The surface we want to cover on this target, an AsnC-family transcriptional regulator from an alphaproteobacterium, has two characters. Part of it is greasy, built from strand and helix residues, and beside that lie an acidic helical patch and a few basic side chains. Proteins of this family are known for controlling bacterial genes, often those of amino acid metabolism. Every structure and every binding outcome in this talk is computed; nothing has been measured at the bench.

The target sequence: MSITEKDDQLINVLRENARMSVTDIASTLGVSRSTAQKRLEKIEEAGVISSYTVVLSEAYQKARVRAHISVTLDAKKTHSVIAKIKDNTSVEEIHSVSGDYDLIVIVSSTTVEMLDKAIDGLIEIDGVERTSTAVILSTKLKR

The starting binder, 88 residues: DPYRYREFVLLDDDGNIVAGAETFPDLLPELDDILDRERERDPDALRGREFFIFYRETERVYVFDPETGSLNFYNARERYPDILERFQ

The two are predicted to dock like this:
Amino acid sequence: MSITEKDDQLINVLRENARMSVTDIASTLGVSRSTAQKRLEKIEEAGVISSYTVVLSEAYQKARVRAHISVTLDAKKTHSVIAKIKDNTSVEEIHSVSGDYDLIVIVSSTTVEMLDKAIDGLIEIDGVERTSTAVILSTKLKR
Amino acid sequence: DPYRYREFVLLDDDGNIVAGAETFPDLLPELDDILDRERERDPDALRGREFFIFYRETERVYVFDPETGSLNFYNARERYPDILERFQ
């Protein structure tokens, strides 16, 4: 893995705007389009960029309804239950836990209807024996 | 009452309108504040109590149990016609 000063310049351009076209990258760096393309491919193939993603606004994140759903399940069906929970796009996290429940499922949605559907969907899964939902009213600390 | 015409209206189990908001997430911190004030005055004040959230657009009622934190929803026309009638 050989990263040059010119590769760093490209990475910094992408940090400011990851959606910039190869043509605009080339213009910004003062190189040909083919040179910019080759450098971008080198950096991506080397695994220097692990992923591209989005950073959501605080207002958007605060506009969501969040809940912690505790689940008791038939131990023989654990894998199938988890697989079905993963199909719900409102689910952000699934944790195996100790104590009176087997899983904690963290759900987030933009509407209360989607939260309702997520809760109902969990109850209907074959192997789910009991659920208990705690809706997050407010977040007092997040590090 | 300033909250009566909001999209989400919070009622206590005596039927008083105690809060309102245009979105469900905006209502939840107001509910949390009400619960905190009641617990500060009397740790047992919320035992056996329920709160109701009327969602105007869908005519649903959400029933919140402060002891468990659980939230259940119902069609107001079928289950809480008295609440629905108040907001006609």

In the starting model, the binder's first helix supplies Phe24, Pro25 and Leu28, which cover the target's Ala63, Arg64, Val65, Val112 and Leu137. From the same helix, Asp32 and Asp36 reach the target's Lys140. The binder's strands add Tyr55, Arg60, Tyr62, Phe64, Leu71 and Phe73, facing the target's Val112, Glu113, Asp116, Val135 and Leu137. This design is the current lead until something is predicted to beat it.

### Variant 1: Leu28 and Asp32

The substitutions are Leu28→Asp and Asp32→Gly, both on the first helix. Together they are predicted to be damaging, and the lead stays. Leu28 packs against the target's Leu137, while Asp32 touches Leu137, hydrogen-bonds to Ser138 and forms a salt bridge with Lys140. The variant gives no reliable docked arrangement, so its new contacts are unknown. A likely reason is that a charge replaces grease at 28 while a useful charge vanishes at 32.

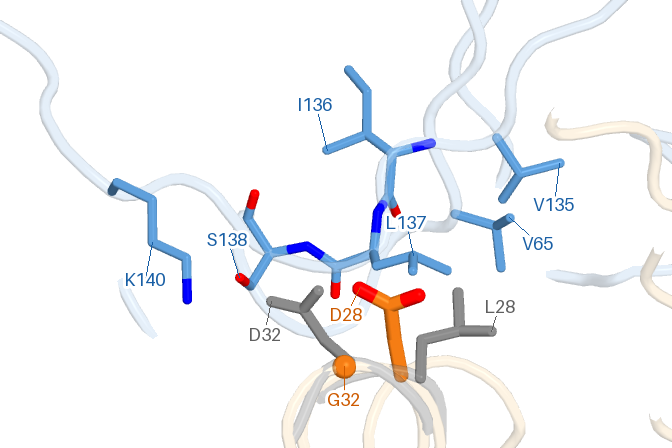
Leu28→Asp and Asp32→Gly laid onto the earlier design's pose, with old side chains gray, new ones orange, and target residues including Val65, Leu137, Ser138 and Lys140 in blue. These views use one predicted model apiece and draw its polar contacts as dashes; the text follows the consensus of the predictions, so the two can differ.

### Variant 2: Arg60, Leu71 and Phe73

Here three strand residues change: Arg60→Ile, Leu71→Val and Phe73→Ala. The variant is expected to be a weaker binder than the current lead. In the lead, Arg60 pairs with the target's Asp116, Leu71 packs on Val135, and Phe73 lies against Asp116. All three replacements are smaller, and one gives up a positive charge, which probably hurts beside an acid. The model can't place the variant with confidence, so we can't divide the blame.

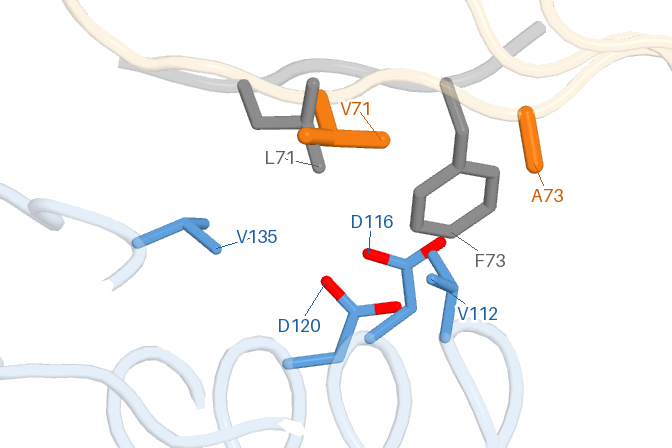
Leu71→Val and Phe73→Ala, shown with target residues Val112, Asp116, Asp120 and Val135.

### Variant 3: Tyr55 and Phe73

Next come Tyr55→Glu and Phe73→His. This pair is predicted to diminish binding, so neither is kept. Tyr55 packs on the target's Val112 and hydrogen-bonds to Glu113; Phe73 rests on Asp116. Once more the predicted pose is too uncertain to read. Glutamate at 55 would put a negative charge near the target's own Glu113, a plausible source of repulsion, though the histidine may contribute too.

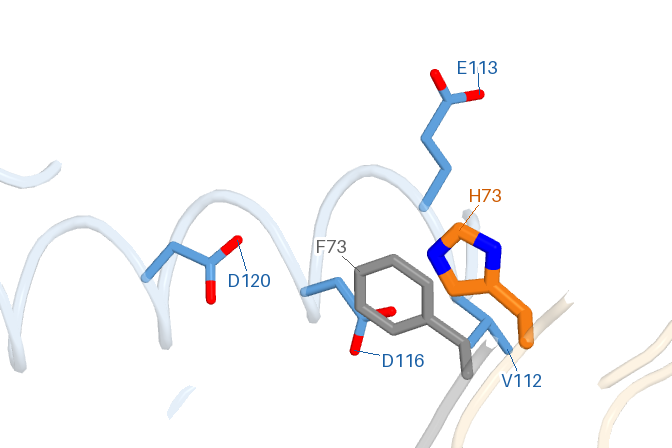
Phe73→His, shown with target residues Val112, Glu113, Asp116 and Asp120.

### Variant 4: Leu28 and Gly69

Leu28→His returns us to the helix, joined by Gly69→Ser on a strand. The combination is expected to reduce affinity, and the lead is unchanged. Leu28 packs on the target's Leu137, whereas Gly69 only grazes Thr133, Ala134 and Val135. No dependable interface emerges for the variant. Histidine is more polar than leucine, which may suit a greasy neighbour poorly, but the serine's share is unresolved.

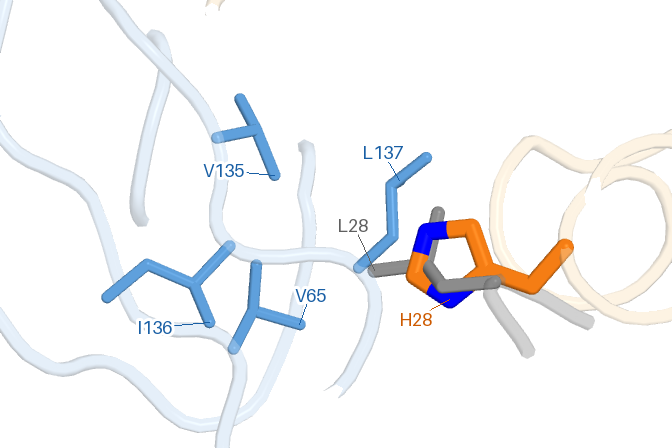
Leu28→His, shown with target residues Val65, Val135, Ile136 and Leu137.

### Variant 5: Pro25, Leu28 and Phe64

This time all the replacements are hydrophobic: Pro25→Ile, Leu28→Trp and Phe64→Ile. They are predicted to be damaging as a set. In the lead, Pro25 covers the target's Ala63, Arg64 and Val65, while Leu28 and Phe64 both pack on Leu137. The binding pose is lost to confident prediction. Perhaps size matters here as well as greasiness, since tryptophan is much bulkier than leucine; the data don't single it out.

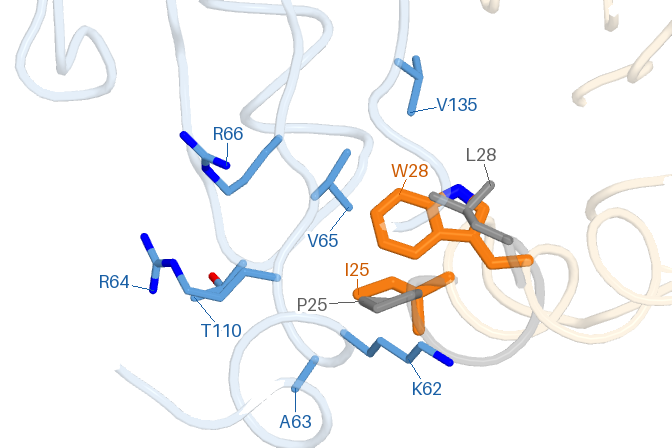
Pro25→Ile and Leu28→Trp, shown with target residues including Ala63, Arg64, Val65 and Val135.

### Variant 6: Asp13, Arg41 and Thr68

Asp13→Ala, Arg41→Glu and Thr68→Asp are predicted to be tolerated: binding comes out about level, and the current lead is retained. Neither Asp13 nor Arg41 has a steady target contact before or after. Thr68 gives up only a faint touch on the target's Thr133. Elsewhere, Tyr62 now packs on Asp116, and the backbone of Leu71 hydrogen-bonds with that of Thr133, while Glu57 sits close to the like-charged Glu113. Little contact was at stake, which fits the flat result.

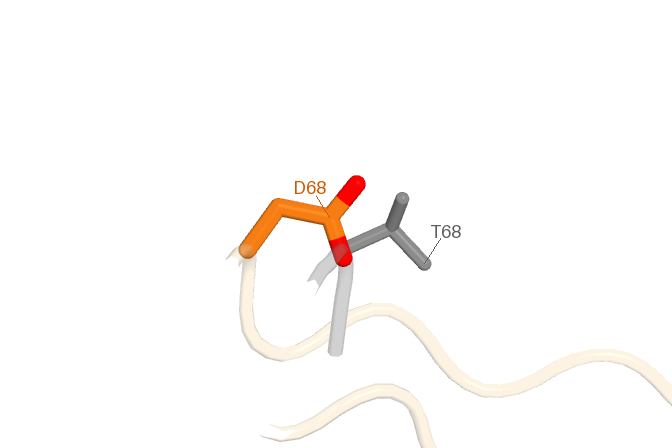
Thr68→Asp, with no target residue close enough to be drawn.

### Variant 7: Leu28 and Arg60

Leu28→Asp reappears, now with Arg60→Pro. The variant is expected to be a weaker binder, and the lead holds. The two sites normally provide packing on the target's Leu137 and a salt bridge with Asp116. Neither replacement can offer the same chemistry, which probably explains the loss, although without a trustworthy pose we can't weigh one against the other.

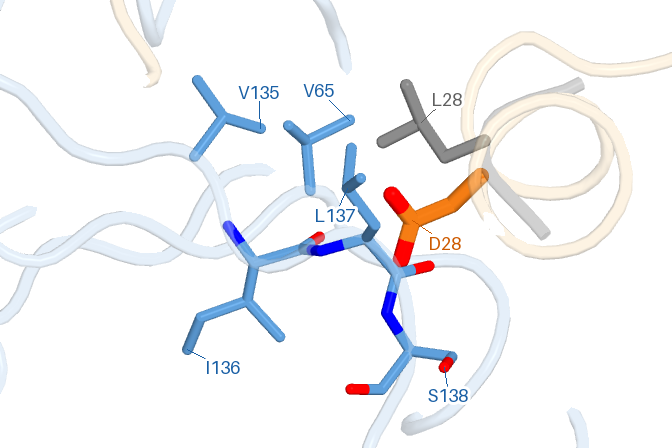
Leu28→Asp laid onto the earlier design's pose, with target residues including Val65, Val135, Leu137 and Ser138.

### Variant 8: Asp32 and Asp44

Asp32→Asn is a small change in shape, and it comes with Asp44→Arg in a loop. Together they are predicted to diminish binding. Asp32 serves the target's Leu137, Ser138 and Lys140; Asp44 has no steady contact. The variant's interface can't be resolved. Asparagine lacks the negative charge that pairs with Lys140, a reasonable suspect, but the new arginine can't be excluded.

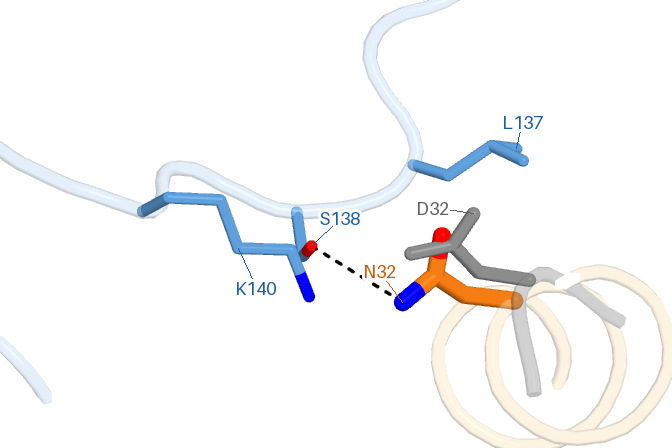
Asp32→Asn, shown with target residues Leu137, Ser138 and Lys140.

### Variant 9: Pro29 and Phe73

The substitutions are Pro29→His and Phe73→Arg. They are predicted to boost binding by a large margin, and both are carried forward in a new lead. Pro29 had only brushed the target's Leu137; His29 packs on Lys62 and Ser138. Arg73 forms salt bridges with Asp116 and Asp120, hydrogen-bonds to the backbone of Asp116, and packs on Asp116 and Ile119. A positive charge beside two acids is the likeliest driver, though the histidine was never tested apart.

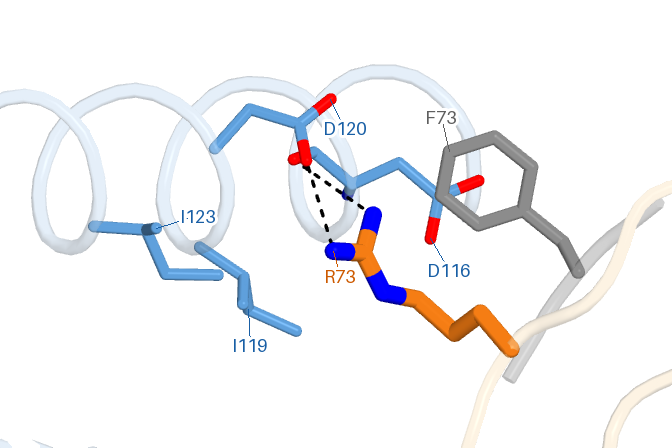
Phe73→Arg, shown with target residues Asp116, Ile119, Asp120 and Ile123.

### Variant 10: Glu57 and Tyr62

On this new lead we try Glu57→Asp with Tyr62→Lys. The pair is predicted to be severely damaging, and is dropped. Tyr62 packs on the target's Val112 and Asp116 and hydrogen-bonds to Asp116, while Glu57 lies near Glu113. Aspartate keeps that awkward like charge. Lysine could in principle suit Asp116, but it lacks the aromatic ring that covers Val112, which may be the greater loss. The variant's own pose is unclear.

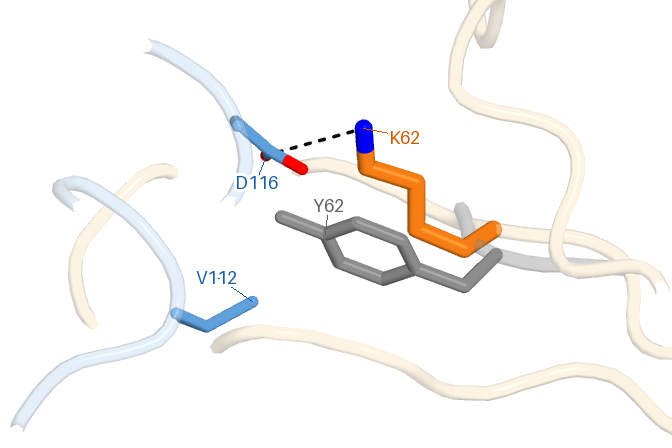
Tyr62→Lys, shown with target residues Val112 and Asp116.

### Variant 11: Phe24, Pro25 and Tyr62

Phe24→Leu, Pro25→Arg and Tyr62→Asp go in together. This variant is expected to be a far weaker binder than the current lead. Phe24 packs on the target's Val65 and Val112, Pro25 on Ala63, Arg64 and Val65, and Tyr62 on Val112 and Asp116. The new charges look ill-matched: arginine near the target's Arg64, aspartate near its Asp116. With no confident pose to inspect, that remains an inference about the set.

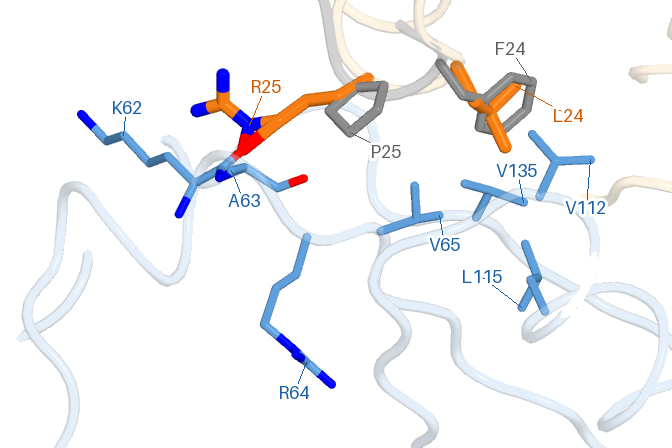
Phe24→Leu and Pro25→Arg, shown with target residues including Ala63, Arg64, Val65 and Val112.

### Variant 12: Phe64, Ser70 and Asn75

Phe64→Val, Ser70→Glu and Asn75→Met are predicted to be advantageous as a group, and all three join the lead. The contacts don't readily say why. Phe64 had packed on the target's Val135 and Leu137, yet Val64 has no steady contact. Glu70 only skims Ser132, Thr133 and Ala134, and residue 75 touches nothing before or after. The one gain is Leu71 packing on Thr133.

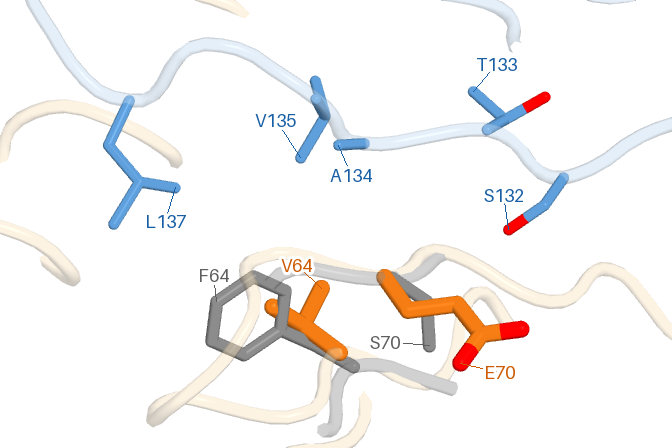
Phe64→Val and Ser70→Glu, shown with target residues Ser132, Thr133, Ala134, Val135 and Leu137.

### Variant 13: Phe24, Arg60 and Glu70

With Phe24→Gly, Arg60→Met and Glu70→Leu, the variant is expected to reduce affinity greatly, so the lead stands. Gly24 barely reaches the target's Val65 and Val112, and Met60 loses the salt bridge with Asp116. Residue 70 makes the same light contacts as before. His29 also loses Ser138 and Leu71 loses Val135, against one gain, Leu31 on Leu137. Missing aromatic bulk and missing charge both fit the result.

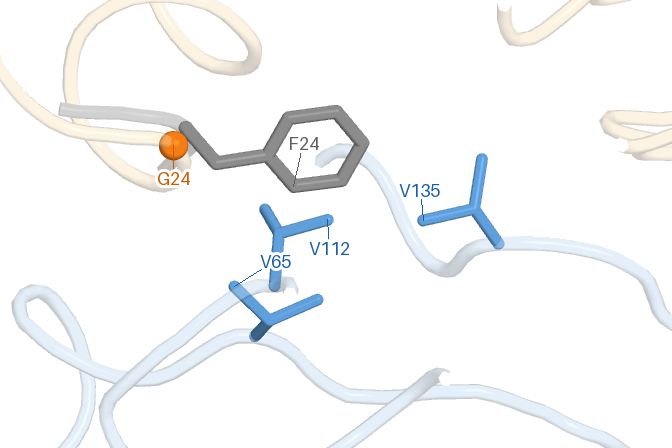
Phe24→Gly, shown with target residues Val65, Val112 and Val135.

### Variant 14: Glu57 and Arg60

Glu57→Pro and Arg60→Lys are predicted to boost binding, and both are carried forward. Lys60 keeps the salt bridge with the target's Asp116. Pro57 makes no steady contact, but it removes the negative charge that sat near Glu113, and relief of that repulsion is a sensible explanation. Arg73 gives up its packing on Asp116 while keeping its salt bridges.

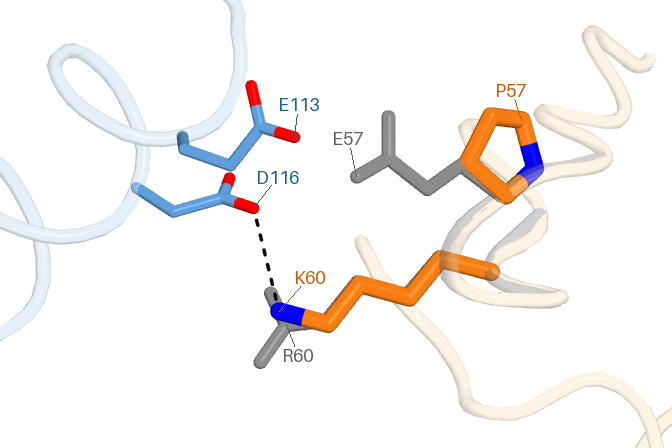
Glu57→Pro and Arg60→Lys, shown with target residues Glu113 and Asp116.

### Variant 15: Leu35, Glu70 and Leu71

Leu35→Ser, Glu70→Arg and Leu71→Met leave predicted binding essentially unchanged, and none is adopted. Ser35 loses a faint touch on the target's Leu137. Arg70 skims the same residues as Glu70. Met71 retains its backbone hydrogen bond with Thr133 and its packing on Val135, but no longer packs on Thr133; Val64 now packs on Val135. Methionine is still hydrophobic, which may be why the site copes.

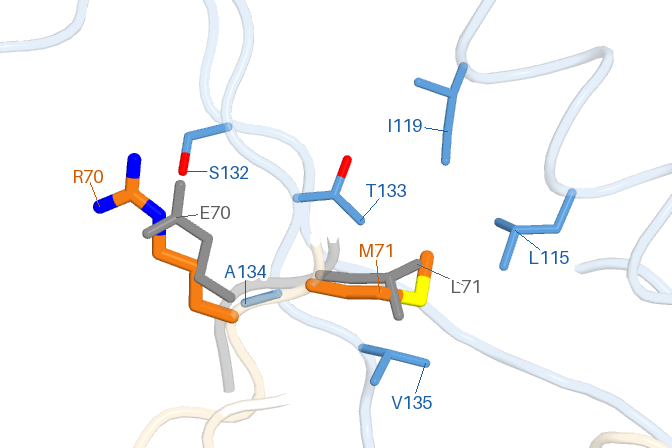
Glu70→Arg and Leu71→Met, shown with target residues including Ser132, Thr133, Ala134 and Val135.

### Variant 16: Asp26, Asp32, Leu35 and Glu40

Four helix positions change: Asp26→Ala, Asp32→Ser, Leu35→Ala and Glu40→Ala. The set is predicted to be advantageous, and all four enter the lead. Ser32 still packs on the target's Leu137 but loses the links to Ser138 and Lys140. Phe24 gains Leu115, and Leu28 trades Leu137 for Val65. Pro25 drops Val65, and Arg73 drops its hydrogen bond to the Asp116 backbone. Gains and losses are mixed, so the contacts don't settle the cause.

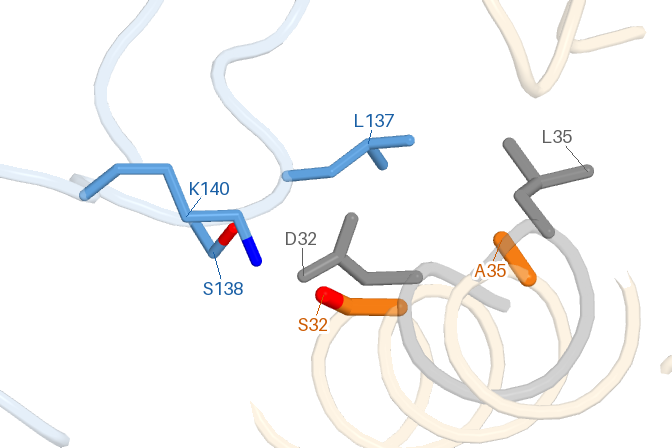
Asp32→Ser and Leu35→Ala, shown with target residues Leu137, Ser138 and Lys140.

### Variant 17: Leu11, Ala19 and Glu38

Leu11→Phe, Ala19→Gly and Glu38→Arg are predicted to be tolerated, with no real change, and the lead keeps its original residues. None of the three positions steadily touches the target in either version. Pro25 picks up packing on the target's Thr110, apparently without much consequence.

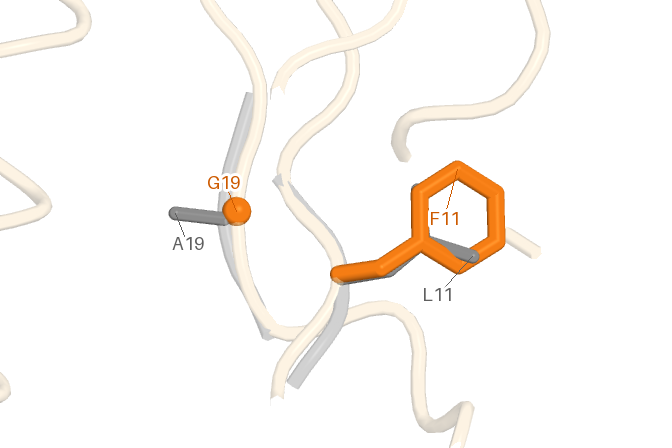
Leu11→Phe and Ala19→Gly, with no target residue close enough to be drawn.

### Variant 18: Asp1 and Pro2

At the binder's very start, Asp1→Ser and Pro2→Asn are expected to make no appreciable difference to affinity, and they aren't adopted. Neither end residue has a steady target contact before or after, which fits the neutral prediction.

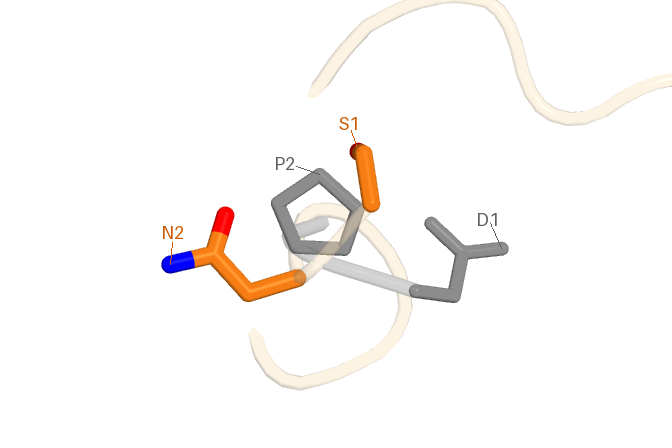
Asp1→Ser and Pro2→Asn, with no target residue close enough to be drawn.

### What this target wants

The best design overall is therefore the lead from variant 16, predicted to bind far more strongly than the starting design: DPYRYREFVLLDDDGNIVAGAETFPALLHELSDIADRERARDPDALRGREFFIFYRPTEKVYVVDPETGELNRYMARERYPDILERFQ

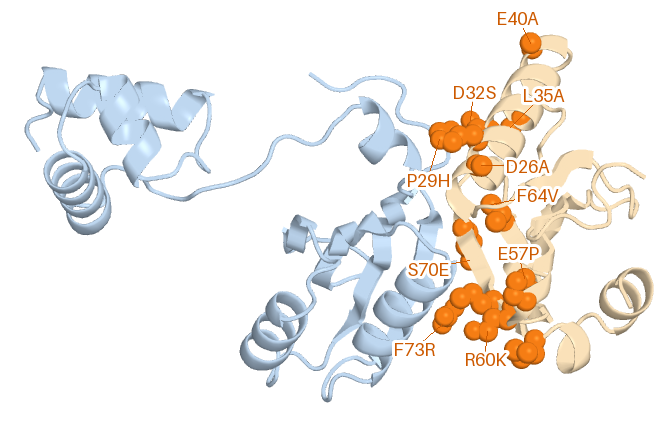
The whole final complex, with the target pale blue, the binder pale orange, and the side chains that differ from the start as orange spheres.

The predictions favor positive charge facing the target's Asp116 and Asp120: arginine at 73, and arginine or lysine at 60. Uncharged replacements at 60 appear only in losing variants, as do alanine and histidine at 73.

They also favor a hydrophobic helix face, with Phe24, Pro25 and Leu28 kept. Every replacement tried at these three sites belongs to a losing set, though always with companions. Tyrosines at 55 and 62 look worth keeping for the target's Val112 and its acidic neighbours, with the same caution. Position 71 wants a hydrophobic side chain; leucine serves, and methionine seems tolerable.

Avoid acids near the target's Glu113, where proline at 57 came with a predicted gain. Position 32 is subtler: aspartate and serine both occur in leads, while glycine and asparagine occur only in losing pairs. Asp36 still pairs with Lys140 in the final model. Positions far from the target, such as 1, 2, 11, 13, 19, 38 and 41, appear free to vary, but offer little predicted gain.